The surface this antibody Fv covers on its target, a Sel1 repeat protein from Acinetobacter, is mostly helical, with loops at its edges. It runs from a cluster of glutamates, across histidines and an arginine, to a patch of isoleucines and tyrosines.

Target sequence: MEIATKCAYEAEEYASEWGYIAQYDLAMTFRNLDIHHRAIYWLIIAARNGDPDAAKDINNLYGIDLKIQ

Starting design: VH: QVQLVQSGAEVRKPGASTKVSCKASGYTFTDAFMHWVRQAPGQGLEWMGIIFPRRGITTYAQKLQGRVTMTRDTSTSTVYMELSSLRSEDTAVYYCARSDPLVFASPDSFDYWGQGTLVTVSS VL: QSVLTQPSSVSGTPGQRVTISCSGSSSNIGSKYVNWYQQLPGTAPKLLIYGNNKRPSGVPDRFSGSKSGTSASLAISGLQSEDEADYYCAARDSSLGTTVFGGGTKLTVL

Co-folded model of the target and the binder:
């Protein structure tokens, strides 16, 4: 497993406690690694935590229409 | 009523390939992830990989990388799993299983499963 | 050897409460949601518990899940003969980047 991939997965241990800017950055890290289901997961989390860019990008990148509350 | 209906059992020789289908109904096919999980006879469960049907994008378990291919046909709401260079240890029941990334606390849970497809690899 | 450790078997009598343990690490149970699957003989697994302690529609409330630290537990109260099955815990693991399962626990109803 590549070092960058391993570091991204290890960040998931802590990322639920992060603010949405860092969660968005983790999502983009996974996207750049082509690990799209984890990119989608962290985009959803960031959007639910209030990141309007995450809500927009999950639709633009993956076609997912989030109904944010 | 979500249903996942898989293709029938297969017998293959070592070195051949197998392609198992999973037809989904009862939900919007492109809104959920599909996983493949296998179970060797008398053994536990092993995750193989995931496809997002809307984009056809995939991630595979590292041990299977290079031998497994997952595809989909959105017009028939069907996911396919192809495993090549078969070995006797690939003998297993192969399951498709759905996860919903939009349900809180559930994107890594497999809420509906196919009935399973036995693939036997024997010489 | 499964990443998550479960007892190979447990048993109980009808009406009793049994528990099935699942032991992991900080890279899985300690930081991720735990799911439980029931597999009746000759059938596909069925989601029994998700998100550590949530029941999908149709799962009786006598099934309950809990998590503490790096361990999880499935409790079955009011044990019935139809509960005889294999039970698997599962979680994502951040060292492997995959879903990992316990080795399974065979529940026998005596």
């Amino acid at each position: 497993m590549e070092i960058a991939t391993k570091c991204a997965y290890e960040a998931e241990e802590y990322a639920s406690e992060w603010g949405y800017i860092a969660q968005y950055d983790l999502a983009m890290t996974f996207r750049n690694l082509d690990i799209h289901h984890r990119a989608i997961y962290w985009l959803i989390i960031a959007a639910r935590n209030g990141d309007p860019d995450a809500a927009k990008d999950i639709n633009n990148l993956y076609g997912i229409d989030l109904k944010i509350q | 009523q979500v249903q996942l209906v898989q293709s029938g059992a297969e017998v293959r020789k070592p070195g051949a390939s197998t392609k198992v289908s999973c037809k989904a109904s009862g939900y919007t096919f492109t809104d959920a992830f599909m996983h493949w999980v296998r179970q060797a006879p008398g053994q536990g469960l092993e995750w193989m990989g995931i496809i997002f049907p809307r984009r056809g994008i995939t991630t595979y378990a590292q041990k299977l990388q290079g031998r497994v291919t997952m595809t989909r046909d959105t017009s028939t709401s069907t996911v396919y799993m192809e495993l090549s260079s078969l070995r006797s240890e690939d003998t297993a029941v192969y399951y498709c299983a759905r996860s919903d990334p939009l349900v809180f606390a559930s994107p890594d849970s497999f809420d509906y499963w196919g009935q399973g497809t036995l693939v036997t690899v024997s010489s | 050897q499964s990443v998550l450790t479960q007892p190979s078997s447990v048993s109980g009598t009808p009406g009793q409460r049994v528990t099935i343990s699942c032991s992991g690490s900080s890279s899985n149970i300690g930081s991720k949601y735990v799911n439980w699957y029931q597999q009746l003989p000759g059938t596909a697994p069925k989601l029994l518990i998700y998100g550590n302690n949530k029941r999908p529609s149709g799962v009786p409330d006598r099934f309950s899940g809990s998590k503490s630290g790096t361990s999880a537990s499935l409790a079955i109260s009011g044990l019935q003969s139809e509960d005889e099955a294999d039970y698997y815990c599962a979680a994502r693991d951040s060292s492997l980047g995959t879903t990992v399962f316990g080795g399974g626990t065979k529940l026998t109803v005596l």

Numbering is sequential along each chain, so it differs from standard antibody schemes. All structures and binding outcomes here are computed, and none has been measured. Each trial alters the best design so far, called the reference, and is compared with it.

Trial 1 combines heavy-chain D108Y with light-chain G97R. Asp108, in CDR-H3, forms a salt bridge with target Arg38, while Gly97, in CDR-L3, grazes target Tyr9. Following these changes, the complex is predicted to be far less stable. No reliable pose emerges. Losing the salt bridge is a plausible cause, but the changes cannot be separated here.

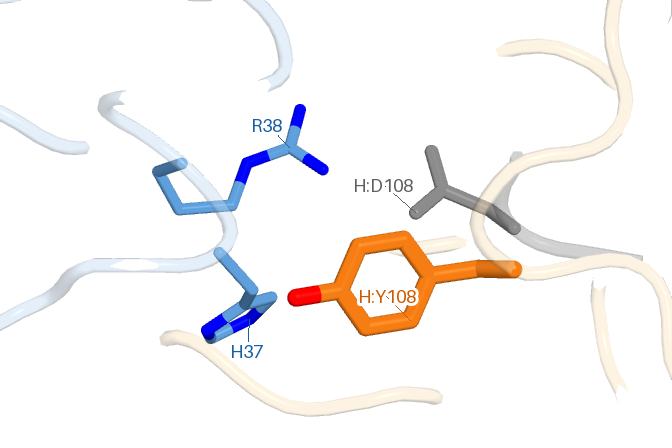
Heavy-chain D108Y near target His37 and Arg38, overlaid on the earlier pose, with the old side chain gray, the new one orange and target residues blue. Each close-up shows one of several predicted models, with close polar atoms joined by dashes; some don't hold up in repeat predictions, and the text doesn't count them.

Trial 2 makes heavy-chain D108W alone, again replacing the partner of target Arg38. By the calculation, this appears to compromise binding severely, and the binder's placement becomes uncertain. Tryptophan, like tyrosine, is bulky and uncharged, so both results suggest that a compact carboxylate suits the spot beside Arg38.

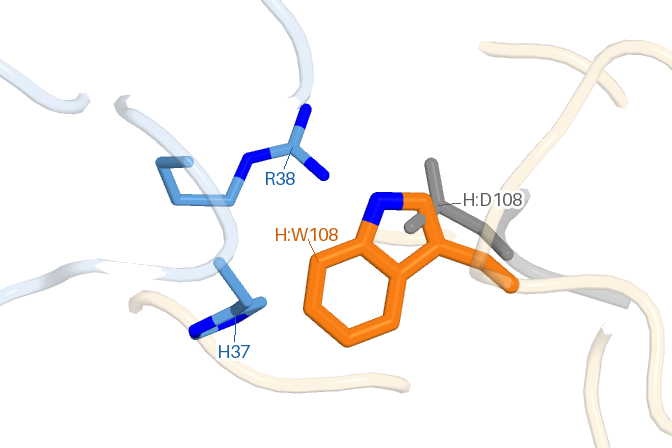
Heavy-chain D108W overlaid on the earlier pose, with target His37 and Arg38.

Trial 3 is light-chain L96F, at a CDR-L3 leucine with no steady target contact. If this change is made, the binder is expected to bind better, and the variant becomes the reference. Phe96 only brushes target Met1, while nearby light-chain Ser94 trades its hydrogen bond to target Glu13 for one to the backbone of Tyr9. The ring's own contact explains little, so the benefit may come from how the loop settles.

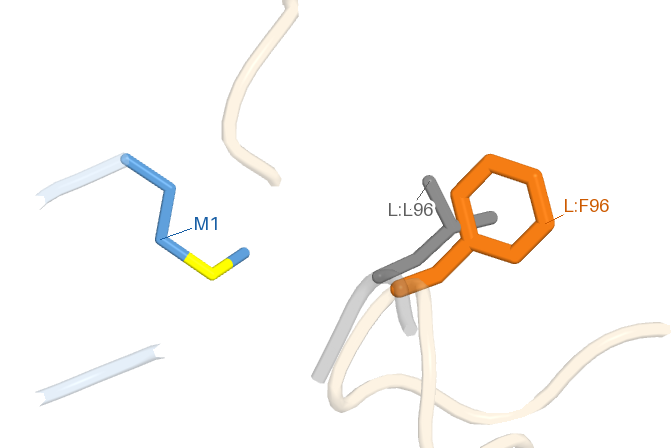
Light-chain L96F with target Met1.

Trial 4 pairs heavy-chain F52L with light-chain R92S. Phe52, in CDR-H2, packs against target Ile40 and Ile64. Arg92, in CDR-L3, forms a salt bridge with target Glu12 and lies against Arg38 despite their like charges. Consider this pair, which greatly worsens predicted binding. The model yields no dependable pose. Either the smaller hydrophobic side chain or the missing charge could be responsible.

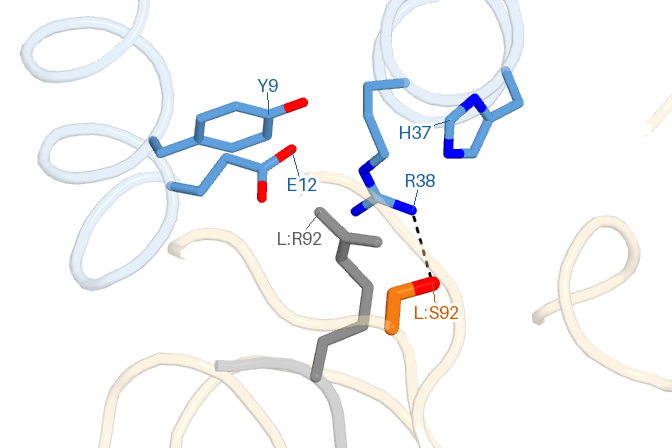
Light-chain R92S with target Tyr9, Glu12, His37 and Arg38.

Trial 5 is light-chain S94F. Ser94 hydrogen-bonds to the target's Tyr9 backbone and rests against Glu13. What this variant does to modelled binding, relative to the reference, is reduce it sharply. Its contacts cannot be read with confidence. Phenylalanine has no hydroxyl and probably needs more room than this site offers.

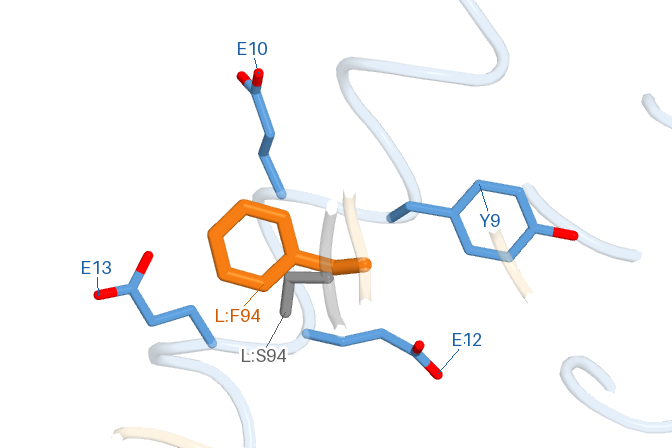
Light-chain S94F with target Tyr9, Glu10, Glu12 and Glu13.

Trial 6 makes heavy-chain P101L and L102M, both in CDR-H3. Pro101 lightly touches target Ile40 and Ile44. Leu102 packs against Ile44, and its backbone hydrogen-bonds to target Arg48. Following these changes, the modelled complex is less stable. Leu101 now meets target Ile64, and Met102 keeps the backbone bond but rests on Leu66 instead of Ile44. New hydrophobic contacts need not help, and removing proline may loosen the loop.

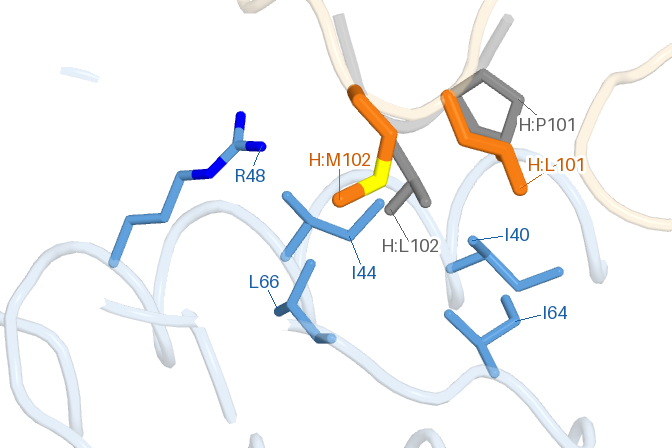
Heavy-chain P101L and L102M with target Ile40, Ile44, Arg48, Ile64 and Leu66.

Trial 7 combines heavy-chain F33I and F52G. Phe33, in CDR-H1, lies against target His37 and Ile40, and Phe52 covers Ile40 and Ile64. In the prediction, the pair appears to compromise binding badly, leaving no trustworthy pose. Removing both rings probably uncovers the hydrophobic patch around Ile40, though the share of each change is unknown.

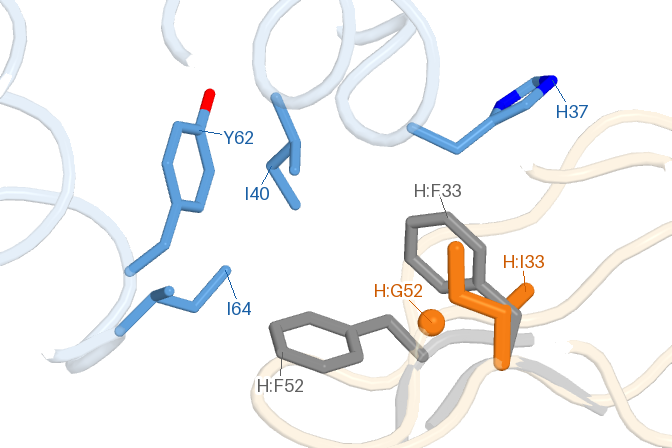
Heavy-chain F33I and F52G overlaid on the earlier pose, with target His37, Ile40, Tyr62 and Ile64.

Trial 8 joins heavy-chain T58V to L102M. Thr58, in CDR-H2, skims target Asp34, while Leu102 contacts Ile44 and Arg48. If these changes are made, the binder is expected to bind about equally well, and the reference stays. Val58 still skims Asp34, and Met102 keeps the backbone bond to Arg48 while packing against Ile64 and Leu66. Methionine seems tolerated, which points to P101L as the likelier problem in trial 6, without proving it.

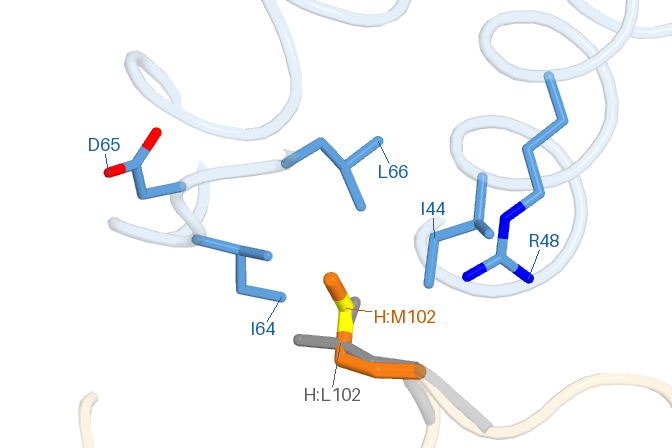
Heavy-chain L102M with target Ile44, Arg48, Ile64, Asp65 and Leu66.

Trial 9 pairs heavy-chain T58Y with light-chain R92A, replacing the threonine near target Asp34 and the arginine that meets Glu12 and Arg38. Consider this combination, which makes computed binding much worse. No convincing arrangement of the complex results. As in trial 4, the Glu12 partner is gone, but an accompanying change clouds the interpretation.

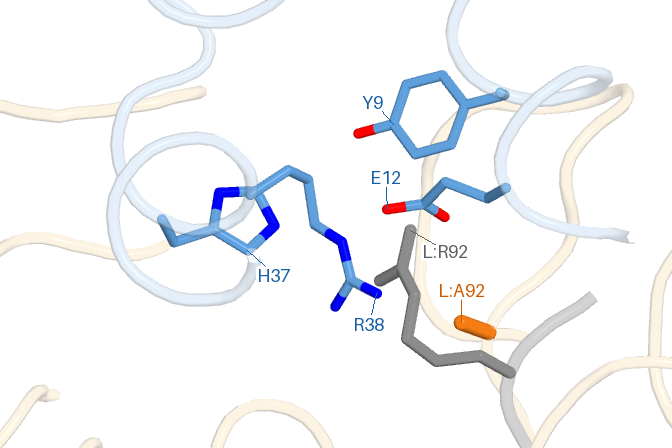
Light-chain R92A with target Tyr9, Glu12, His37 and Arg38.

Trial 10 is light-chain R92D alone, reversing the charge that sits between target Glu12 and Arg38. Its effect on predicted binding is a steep reduction. Asp92 does form a salt bridge with Arg38, but the bridge to Glu12 disappears, as does the bond from light-chain Ser94 to the Tyr9 backbone. Arginine's reach to Glu12 seems to matter more than relieving the like-charge contact.

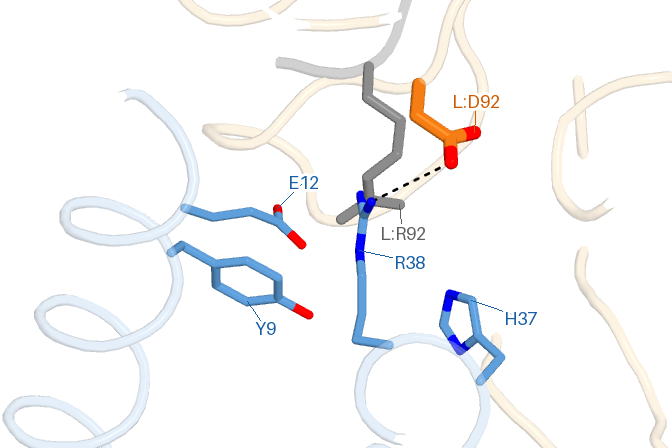
Light-chain R92D with target Tyr9, Glu12, His37 and Arg38.

Trial 11 makes light-chain S94W, at the serine that bonds to the target's Tyr9 backbone and touches Glu13. Following this change, the computed complex is far less stable, with no well-defined pose. As with phenylalanine, a large ring probably prevents the loop's close approach to the helix.

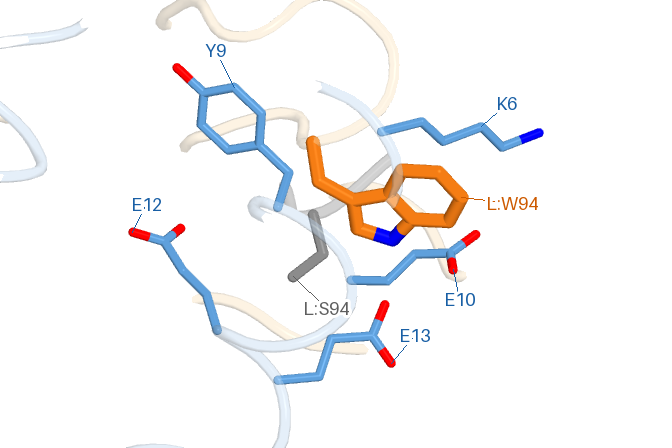
Light-chain S94W with target Lys6, Tyr9, Glu10, Glu12 and Glu13.

Trial 12 is heavy-chain I50W, at a CDR-H2 isoleucine that packs against target His37. According to the model, this appears to compromise binding heavily, and the binder cannot be placed reliably. Heavy-chain Phe33 and Thr59 also press on His37, so there may be too little space for an indole ring.

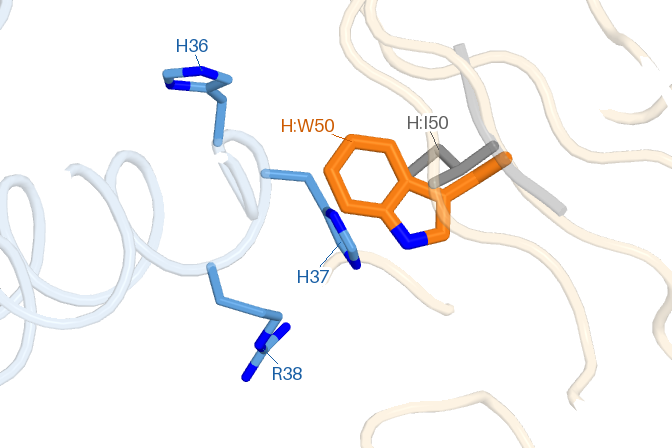
Heavy-chain I50W overlaid on the earlier pose, with target His36, His37 and Arg38.

Trial 13 makes light-chain S94R, replacing the serine beside target Tyr9 and Glu13. If this change is made, the binder is predicted to bind far worse. Again no credible pose results. A positive charge might seem suited to the target's glutamates, but side-chain size appears to matter more here.

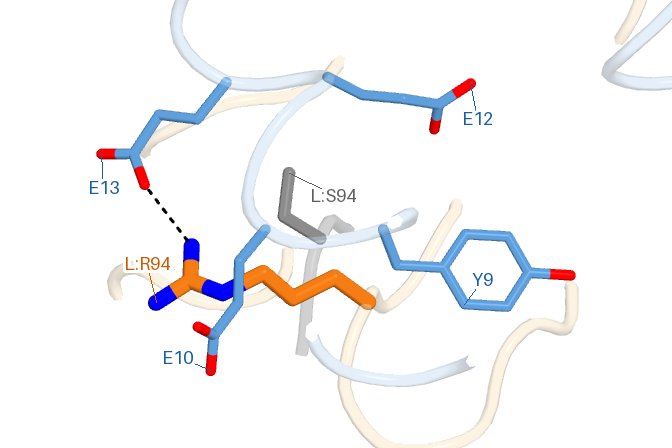
Light-chain S94R with target Tyr9, Glu10, Glu12 and Glu13.

Trial 14 combines heavy-chain I50V and I57E, both in CDR-H2. Ile50 contacts target His37, and Ile57 contacts His36 and Tyr62. Consider this pair, which improves predicted binding and becomes the reference. Val50 still meets His37, and Glu57 keeps His36 while giving up Tyr62. Valine may ease crowding, or a carboxylate may suit the neighboring histidine. The contacts do not explain the gain, and neither change can be credited alone.

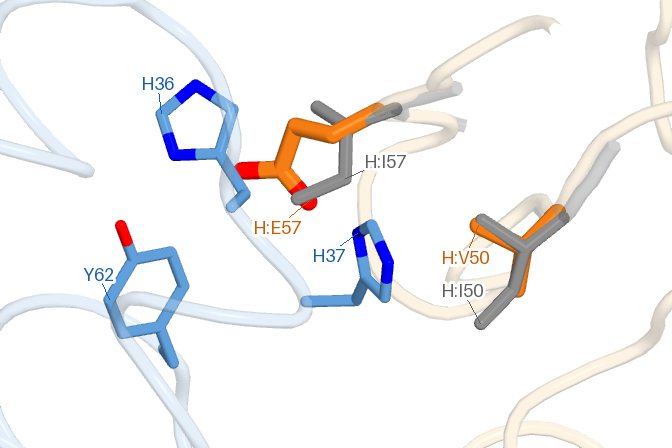
Heavy-chain I50V and I57E with target His36, His37 and Tyr62.

Trial 15 is heavy-chain F33N, at the ring lying against target His37 and Ile40. What this variant does to expected binding is reduce it drastically, leaving the pose uncertain. This time position 33 changes alone. Together with trial 7, the result suggests that a smaller side chain cannot supply the broad, nonpolar face of phenylalanine.

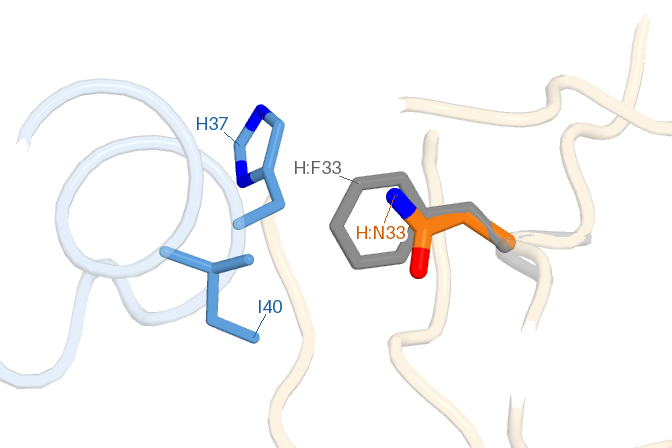
Heavy-chain F33N overlaid on the earlier pose, with target His37 and Ile40.

Trial 16 makes light-chain R92T, removing the arginine that pairs with target Glu12 and leans on Arg38. Following this change, the complex is predicted to be much less stable. Thr92 makes no lasting target contact. Elsewhere, heavy-chain Thr59 gains a hydrogen bond to the target's Asp34 backbone, light-chain Ser94 packs against Glu10, and the light-chain Gly97 backbone bonds to Tyr9. These additions apparently cannot replace a long, positive side chain at position 92.

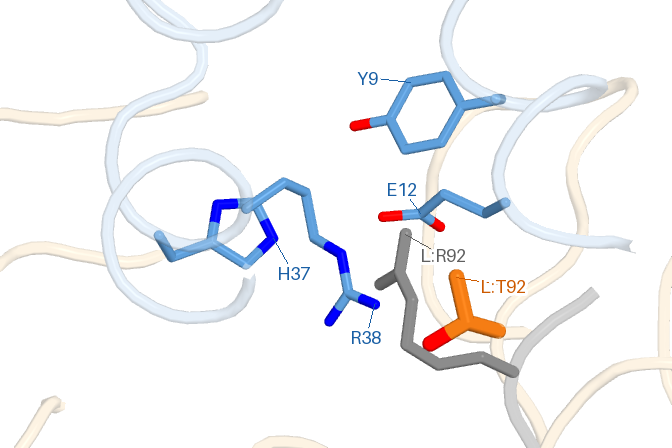
Light-chain R92T with target Tyr9, Glu12, His37 and Arg38.

Trial 17 pairs heavy-chain R55N and E57D in CDR-H2. Arg55 hydrogen-bonds to the backbone of target Leu61, and Glu57 rests on His36. In the calculation, the pair appears to be neutral for binding, so the reference is kept. Asn55 loses that bond and only grazes target Tyr62, Asp57 stays against His36, and heavy-chain Phe52 gains packing with Tyr62. This edge seems adaptable, perhaps because the new packing offsets the lost bond.

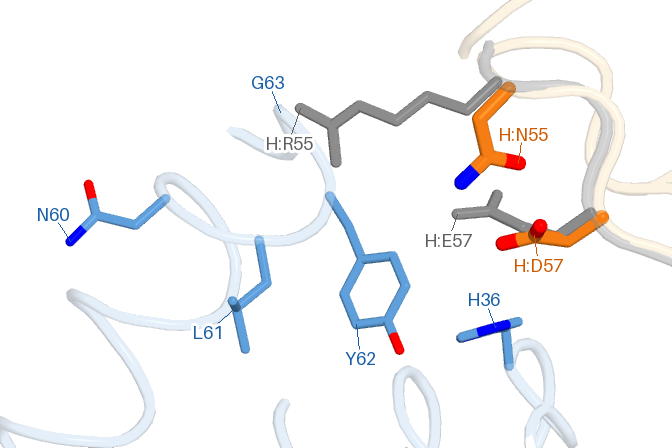
Heavy-chain R55N and E57D with target His36, Asn60, Leu61, Tyr62 and Gly63.

Trial 18 is light-chain S94N, at the serine bonded to the target's Tyr9 backbone. If this change is made, the binder is expected to bind worse. Asn94 packs against Tyr9 and Glu13 without the hydrogen bond, and light-chain Lys32 loses its contact with target Glu12. The penalty is milder than with phenylalanine, tryptophan or arginine, consistent with a site that prefers something small and polar.

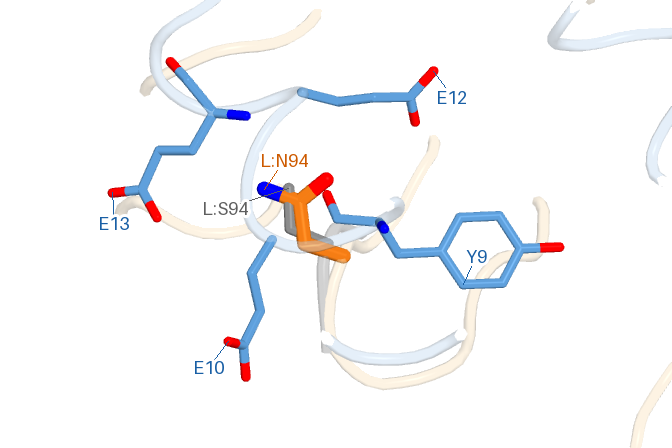
Light-chain S94N with target Tyr9, Glu10, Glu12 and Glu13.

The best design overall comes from trial 14 and carries light-chain L96F with heavy-chain I50V and I57E. It is predicted to bind far better than the starting design, although confidence in its modelled interface is only moderate.

Final design: VH: QVQLVQSGAEVRKPGASTKVSCKASGYTFTDAFMHWVRQAPGQGLEWMGVIFPRRGETTYAQKLQGRVTMTRDTSTSTVYMELSSLRSEDTAVYYCARSDPLVFASPDSFDYWGQGTLVTVSS VL: QSVLTQPSSVSGTPGQRVTISCSGSSSNIGSKYVNWYQQLPGTAPKLLIYGNNKRPSGVPDRFSGSKSGTSASLAISGLQSEDEADYYCAARDSSFGTTVFGGGTKLTVL

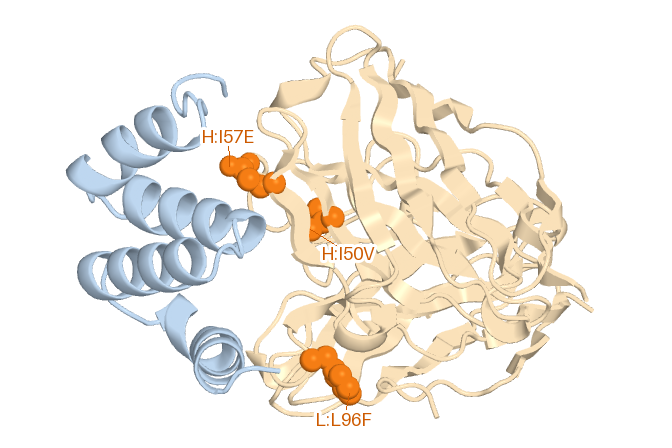
The whole final complex, with the target pale blue, the binder pale orange and the side chains that differ from the start shown as orange spheres.

For this target, the predictions favor aromatic cover over His37, Ile40 and Ile64, supplied by heavy-chain Phe33 and Phe52, though Phe52 is never changed alone. They also favor matched charges: heavy-chain Asp108 against target Arg38, and light-chain Arg92 reaching target Glu12. Light-chain position 94 does best as serine, small enough to bond to the target's Tyr9 backbone, and heavy-chain position 50 as a compact aliphatic residue against target His37.

The predicted gains come from phenylalanine at light-chain 96, near target Met1, and from valine at heavy-chain 50 together with glutamate at 57, beside target His36. Heavy-chain positions 55, 57, 58 and 102 accept some paired changes with little effect, and the backbone at 102 keeps its bond to target Arg48 with either leucine or methionine.

The predictions argue against bulky residues at light-chain 94 or heavy-chain 50, shrinking the aromatic rings, and giving up either salt bridge. Heavy-chain Pro101 is probably best kept as well. Extra contacts elsewhere do not make up for these losses in the modelled variants.